# Designing a nanobody against a DUF6960 family protein

Target, a DUF6960 family protein from Deinococcus: MEKVRRFGLYPWFEEHGVHLVHSDDLDAWRALGPYGRVFELLGEEGEYLALGYGDQIFWVRPELWRELRDVPFGVGDRVQTQDRIEGIIYEALWHHQHEQAFYLILKQGRRTTKRYSKYDLT

Starting nanobody, numbered sequentially along the chain: EVQLVESGGGLVQPGGSLRLSCAASGSGFSRAFLAWYRQAPGKGRELVAGIEKKGRTFYADSVKGRFTISRDNAKNTLYLQMNSLRPEDTAVYYCAFAVYDEVTGATKRYWGQGTLVTVSS

Computed backbone of the complex, before any changes:
Amino acid sequence: MEKVRRFGLYPWFEEHGVHLVHSDDLDAWRALGPYGRVFELLGEEGEYLALGYGDQIFWVRPELWRELRDVPFGVGDRVQTQDRIEGIIYEALWHHQHEQAFYLILKQGRRTTKRYSKYDLT
Amino acid sequence: EVQLVESGGGLVQPGGSLRLSCAASGSGFSRAFLAWYRQAPGKGRELVAGIEKKGRTFYADSVKGRFTISRDNAKNTLYLQMNSLRPEDTAVYYCAFAVYDEVTGATKRYWGQGTLVTVSS
């Protein structure tokens, strides 16, 4: 069975070491703050995984990668809420206690703060 | 807004080659993440290859060594060279364009209409 989009976590802090992140990506990685974000695994090349977060791509070593199951959406995806309003996911985050992803949605050009689960979106 | 138009699909025998093109209109091509996805009948859309603005590329395992993604920023065109084609490569191929929009503060994804590739003897 062919795989579809793959998602996961990369719970990195400075004490884990900058060597885990490709030097070309380190400044953007720090600015993003990767802990708690849901990344898309786009591929592998050599010793690195290519992780996507919207239009940003980060090349990281696999040591901290934790693949998730049952995550259907990522940053940049166009979705519809239960009230049939279209939105764009601008953040994909992990709720550690509930062990599921939640999303923040741009609606009608404005960032909203309601947390959506996969069950709230299509 | 961005519009994407794929071309170059068709019927080809196993072992053959095709080159797909995706012409983009609008702004932001040179700073976008560009990718090819494919969708076989009854299956989900899967990533085939990506190229980021810095020029780094990556591929699905199933196509490594056979497919090459490239971009021409002067022509606003994304390419996929597909060699050694197999029946399992049969799918509709979509180009995808993801770019940060500073006005809304969000990444926007754009998709083309798709171009059908059929690999059959």
């Amino acid at each position: 069975m062919e795989k579809v989009r793959r998602f996961g976590l990369y719970p990195w802090f400075e004490e884990h070491g900058v060597h885990l992140v490709h030097s070309d990506d380190l400044d953007a990685w720090r600015a993003l703050g990767p802990y708690g974000r849901v990344f898309e695994l786009l591929g592998e090349e050599g010793e690195y995984l290519a992780l996507g977060y919207g239009d940003q791509i980060f090349w990281v070593r696999p040591e901290l990668w934790r693949e998730l199951r049952d995550v259907p959406f990522g940053v940049g995806d166009r979705v519809q809420t239960q009230d049939r309003i279209e939105g764009i996911i601008y953040e994909a985050l992990w709720h550690h206690q509930h062990e599921q992803a939640f999303y923040l949605i741009l609606k009608q050009g404005r960032r909203t703060t309601k947390r959506y689960s996969k069950y709230d979106l299509t | 807004e961005v519009q994407l138009v794929e071309s170059g699909g068709g019927l080809v025998q196993p072992g053959g080659s095709l080159r797909l093109s995706c012409a983009a209109s609008g702004s932001g091509f040179s700073r976008a993440f560009l990718a090819w996805y494919r969708q076989a009948p009854g299956k989900g859309r899967e990533l085939v290859a990506g190229i980021e603005k810095k020029g780094r590329t990556f591929y699905a395992d199933s196509v490594k060594g056979r497919f090459t993604i490239s971009r021409d920023n002067a022509k606003n065109t994304l390419y996929l060279q597909m060699n050694s084609l197999r029946p399992e490569d049969t799918a509709v191929y979509y180009c995808a364009f993801a770019v940060y929009d500073e006005v809304t503060g969000a990444t926007k994804r754009y998709w083309g209409q798709g171009t059908l590739v059929t690999v059959s003897s």

All structures and binding outcomes described here were computed, not measured.

Design 1. Tyrosine 100 in the binder's CDR3 was changed to glycine. The tyrosine had only grazed the target's Asp55 and Arg111. The change was predicted to be strongly deleterious, and the starting sequence remained the working design. No reliable binding arrangement emerged. Glycine allows much more backbone freedom, so the change may have loosened the loop.

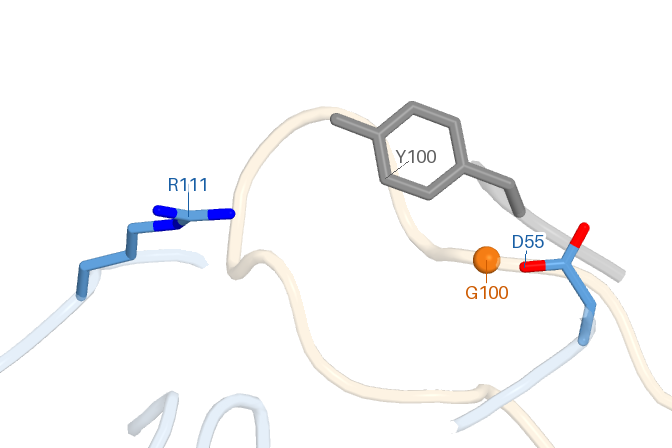
Tyrosine 100 to glycine, overlaid on the earlier pose near target Asp55 and Arg111, with the old side chain gray, the new residue orange and target residues blue. Here and below, any dashes link polar atoms that lie close in one sampled model; the text counts only contacts that most of the models share.

Design 2. Lysine 108 in CDR3, which lay against the target's Ile88, became methionine. This design was predicted to bind more tightly and became the working design. Met108 kept the Ile88 contact, and the binder's Arg109 gained a hydrogen bond to the backbone of target Val75. Methionine offers similar reach without a charge, which probably suited the hydrophobic isoleucine better.

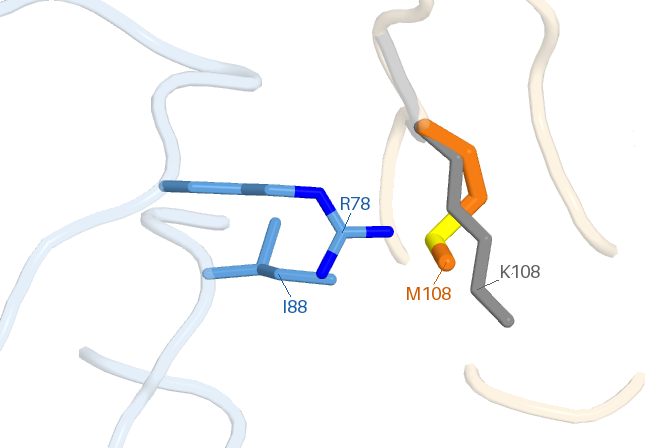
Lysine 108 to methionine, with target Arg78 and Ile88.

Design 3. Alanine 98 in CDR3, in marginal contact with target Asp55, was changed to glycine. Much weaker binding was predicted, and the alanine was kept. The model could not place the variant with confidence. So faint a contact hardly explained this, although a more flexible backbone at the base of the loop might have.

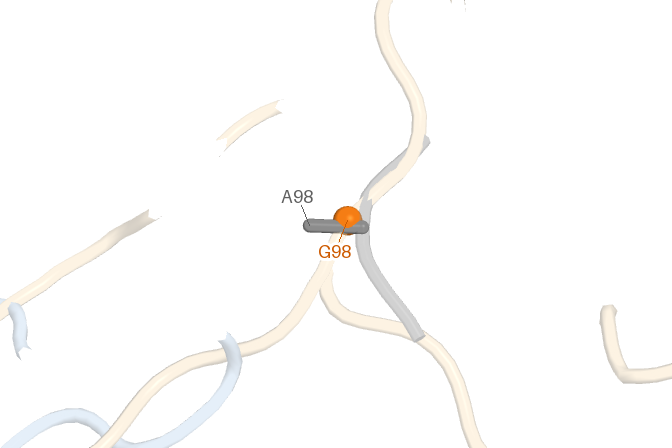
Alanine 98 to glycine, overlaid on the earlier pose.

Design 4. Arginine 56 in CDR2 was changed to phenylalanine. The arginine had formed a salt bridge with Asp25, in a target helix, and rested against Trp59, in a target strand. The change was predicted to be highly deleterious and was dropped. The complex had no dependable pose. A phenyl ring could in principle lie against tryptophan, but it offered the aspartate no charged partner.

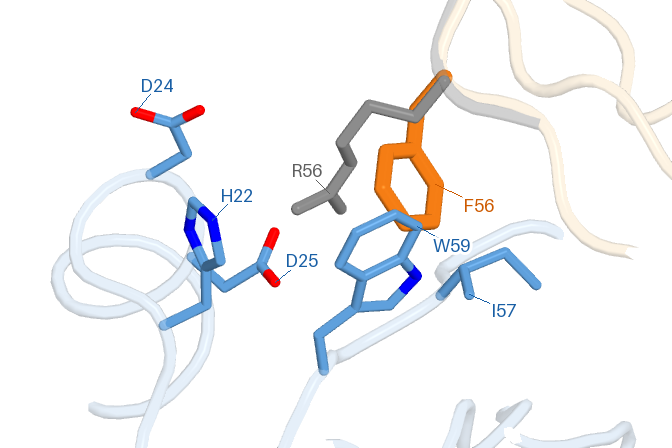
Arginine 56 to phenylalanine, overlaid on the earlier pose among target His22, Asp24, Asp25, Ile57 and Trp59.

Design 5. Arginine 109 in CDR3 was changed to tyrosine. On the target, the arginine had paired with Asp77, contacted Gly76 and hydrogen-bonded to the Val75 backbone, while sitting near the like charge of Arg5. The variant was predicted to bind far more weakly, so the arginine stayed. Its placement was uncertain. Losing the polar contacts may have cost more than this particular design could absorb.

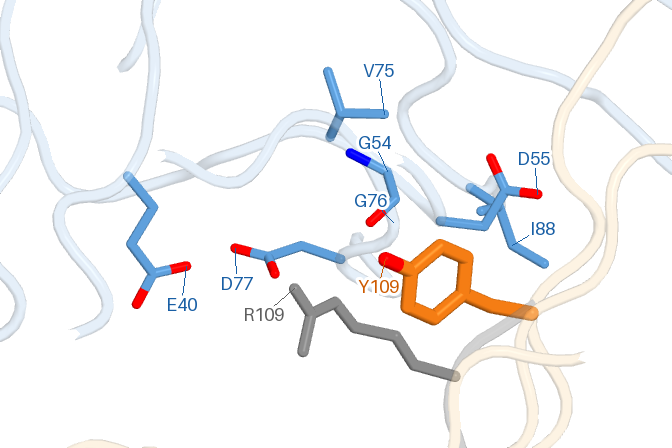
Arginine 109 to tyrosine, with target Glu40, Gly54, Asp55, Val75, Gly76, Asp77 and Ile88.

Design 6. Tyrosine 110 in CDR3, which had no consistent contact with the target, became valine. This was predicted to be deleterious and was not carried forward. The valine made no lasting contact either, but binder Thr107 lost a hydrogen bond to target Asp55, and binder Met108 came away from target Ile88. The tyrosine had probably helped hold these neighbors in position.

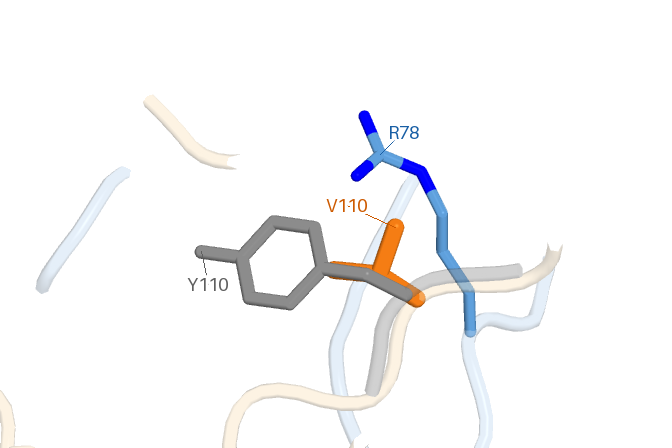
Tyrosine 110 to valine, with target Arg78.

Design 7. Arginine 31 in CDR1 was changed to tyrosine. It had only brushed target Asp55. The prediction was for much weaker binding, leaving the working design as it was. No trustworthy pose was found, and the contacts gave little explanation. The arginine may have contributed longer-range attraction to the acidic residue.

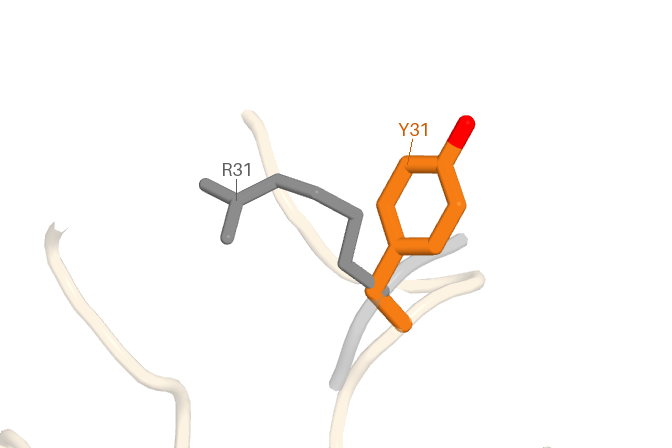
Arginine 31 to tyrosine.

Design 8. Glutamate 52 in CDR2 was changed to tyrosine. The glutamate had lain against target Ile57 and accepted a hydrogen bond from target Trp59. The change was predicted to be severely deleterious and was set aside. The model did not settle on a binding mode, perhaps because the ring was too bulky for the space beside these strand residues.

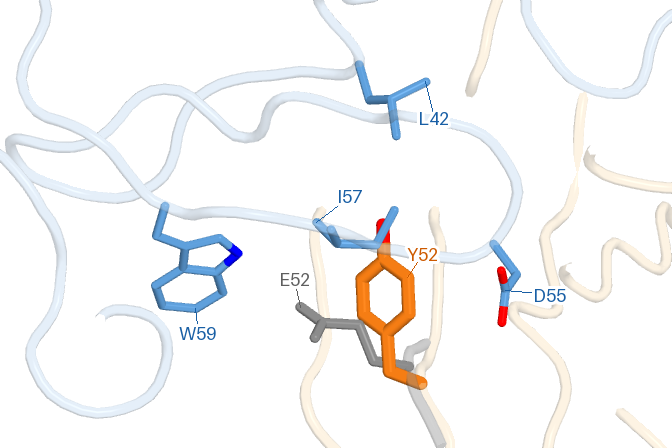
Glutamate 52 to tyrosine, overlaid on the earlier pose near target Leu42, Asp55, Ile57 and Trp59.

Design 9. The same glutamate 52, with its contacts to target Ile57 and Trp59, was changed to leucine. This design was predicted to bind far more weakly and was discarded. Its pose was also unreliable. Leucine is smaller than tyrosine and suits an isoleucine neighbor, but its side chain cannot accept a hydrogen bond, which suggested that polarity mattered here.

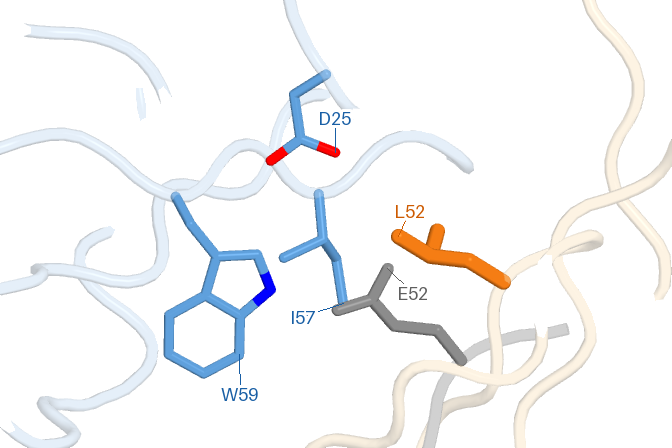
Glutamate 52 to leucine, with target Asp25, Ile57 and Trp59.

Design 10. Threonine 104 in CDR3, which touched Leu106 in a target strand, became valine. The change was predicted to be beneficial and joined Met108 in the working design. Val104 still met the leucine. Binder Tyr100 gained a hydrogen bond to target Arg111, while binder Ala106 lost its contact with Leu106. Valine keeps threonine's branched shape but has a methyl in place of the hydroxyl, probably a better match for this nonpolar partner.

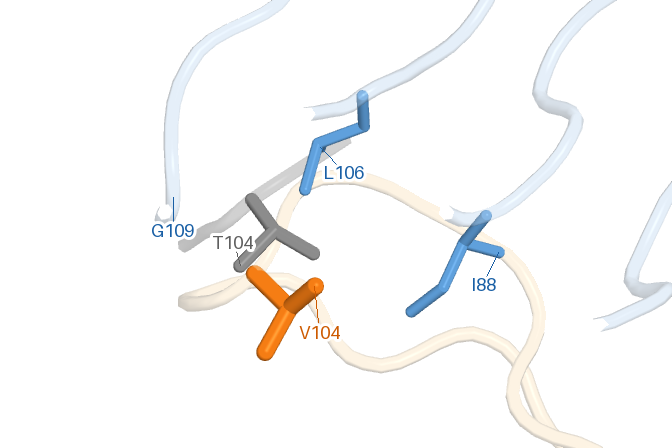
Threonine 104 to valine, with target Ile88, Leu106 and Gly109.

Design 11. Arginine 56 in CDR2, still paired with target Asp25 and lying against Trp59, was changed to histidine. A large loss of affinity was predicted, and the arginine was retained. The variant could not be positioned reliably. Histidine is shorter and mostly uncharged at neutral pH, so, like phenylalanine, it probably could not replace the salt bridge.

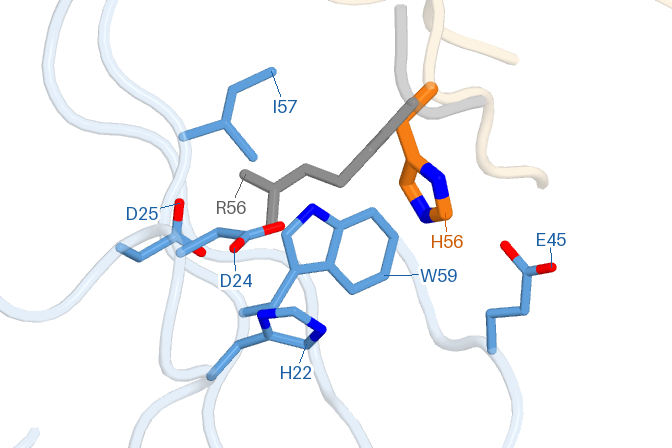
Arginine 56 to histidine, with target His22, Asp24, Asp25, Glu45, Ile57 and Trp59.

Design 12. Arginine 109 in CDR3 was changed to glutamate. The arginine had still engaged target Val75, Gly76 and Asp77, close to Arg5. The change was predicted to be strongly deleterious and was not kept. No convincing complex resulted. A negative charge might have suited Arg5, but repulsion from Asp77 and the lost backbone hydrogen bond plausibly outweighed that.

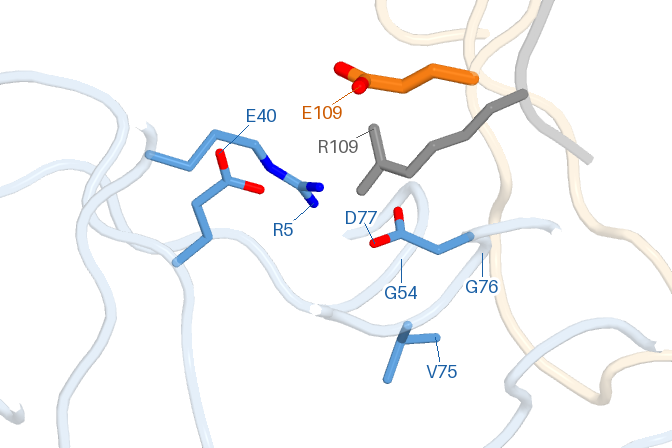
Arginine 109 to glutamate, overlaid on the earlier pose near target Arg5, Glu40, Gly54, Val75, Gly76 and Asp77.

Design 13. Glutamate 52 in CDR2 was changed to aspartate. In the working design, the glutamate touched target Ile57 but no longer showed its hydrogen bond to Trp59. The variant was predicted to bind much more tightly and became the working design. Asp52 kept the Ile57 contact and restored the hydrogen bond. Binder Phe58 now also reached Trp59, and binder Ala98 settled against target Asp55. The shorter side chain probably let the surfaces close together while keeping the acceptor that leucine had lacked.

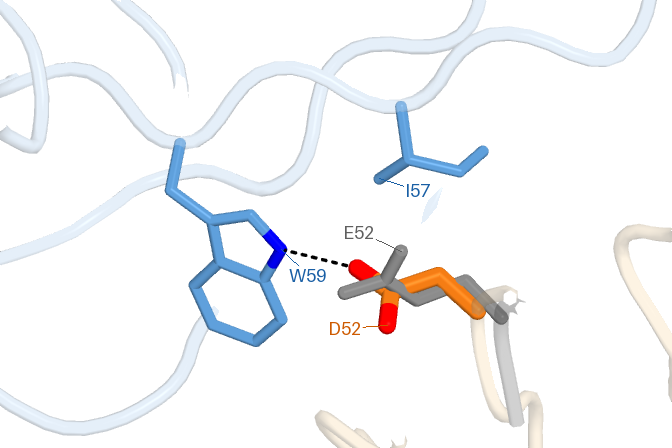
Glutamate 52 to aspartate, with target Ile57 and Trp59.

Design 14. The change of arginine 109 to tyrosine was repeated, now alongside Val104 and Asp52. The arginine had the same target partners, Val75, Gly76 and Asp77, with Arg5 nearby. This time the change was predicted to be roughly neutral, and the working design kept its arginine. Tyr109 retained only the Gly76 contact, while binder Phe58 gained one with target Gly43. The salt bridge was thus dispensable in this setting, perhaps because the interface was better supported elsewhere than in design 5.

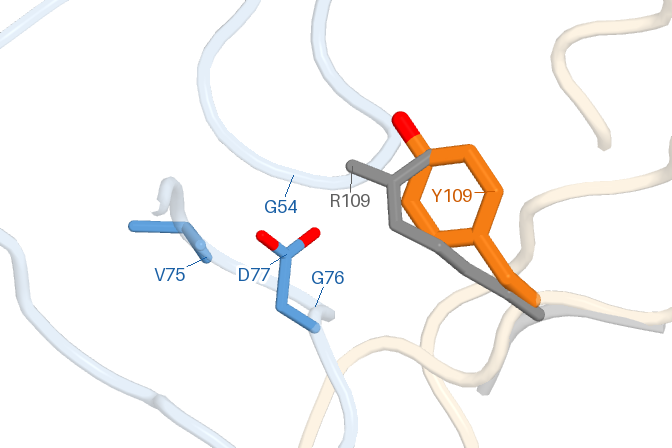
Arginine 109 to tyrosine, with target Gly54, Val75, Gly76 and Asp77.

Design 15. Phenylalanine 58 in CDR2, which sat against the target's strand residues Leu42, Ala50 and Trp59, became tyrosine. The change was predicted to be highly deleterious, so the phenylalanine stayed. Tyr58 touched Ala50, Ile57 and Trp59 and hydrogen-bonded to the tryptophan, but left Leu42. The backbone of binder Gly44 gained a hydrogen bond to target Glu2. In CDR3, however, Tyr100 lost its hydrogen bond to target Arg111, and Thr107 and Arg109 lost theirs to the backbone of target Asp55 and Val75, respectively. Accommodating the hydroxyl may have shifted the whole binder.

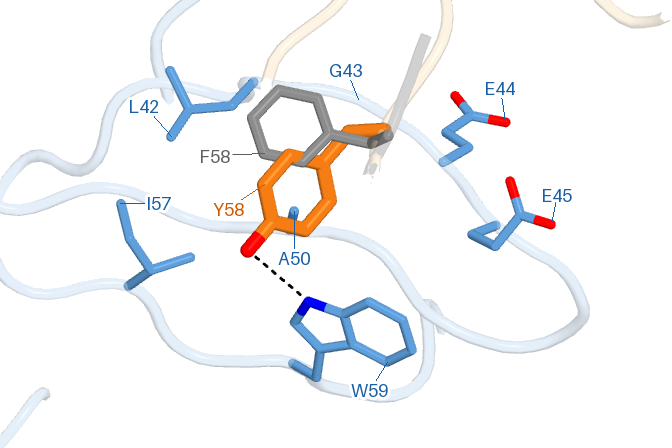
Phenylalanine 58 to tyrosine, with target Leu42, Gly43, Glu44, Glu45, Ala50, Ile57 and Trp59.

The best design overall was design 13, which combined lysine 108 to methionine, threonine 104 to valine and glutamate 52 to aspartate. It had a confidently modelled interface and was predicted to bind much more tightly than the starting nanobody.

Final sequence: EVQLVESGGGLVQPGGSLRLSCAASGSGFSRAFLAWYRQAPGKGRELVAGIDKKGRTFYADSVKGRFTISRDNAKNTLYLQMNSLRPEDTAVYYCAFAVYDEVVGATMRYWGQGTLVTVSS

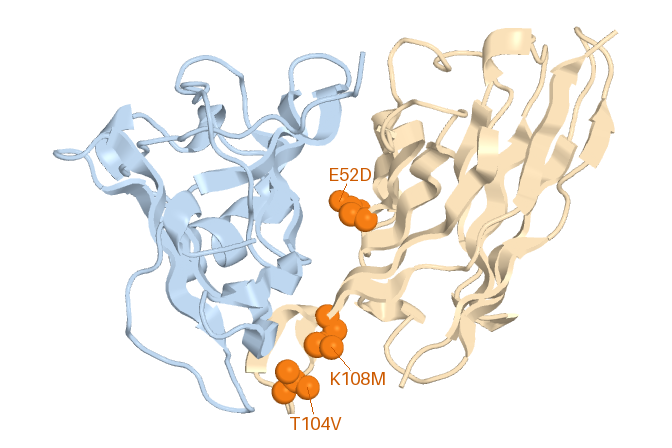
The final complex, with the target pale blue, the binder pale orange and the side chains that differ from the start as orange spheres.

The predictions favored a binder that covered the target's Leu42, Ala50, Ile57 and Trp59 with nonpolar side chains. Binder Phe33, Leu47 and Phe58 did this, though only position 58 was varied, and there an added hydroxyl was costly. Beside Trp59, binder position 52 did best with a short acidic residue and poorly with leucine or tyrosine. Position 56 favored a long, positive side chain reaching target Asp25, which binder Lys54 also engaged, and neither ring tried could substitute.

In CDR3, the predictions favored nonpolar residues at 104 and 108, facing target Leu106 and Ile88, while binder Thr107 and Tyr100 supplied hydrogen bonds to target Asp55 and Arg111. Position 109, near target Asp77, accepted arginine throughout and tyrosine only in the improved background, and glutamate was disfavored. The predictions also argued against glycine at binder positions 98 and 100, tyrosine at 31 and valine at 110, even though the original residues there had little direct contact with the target when they were changed.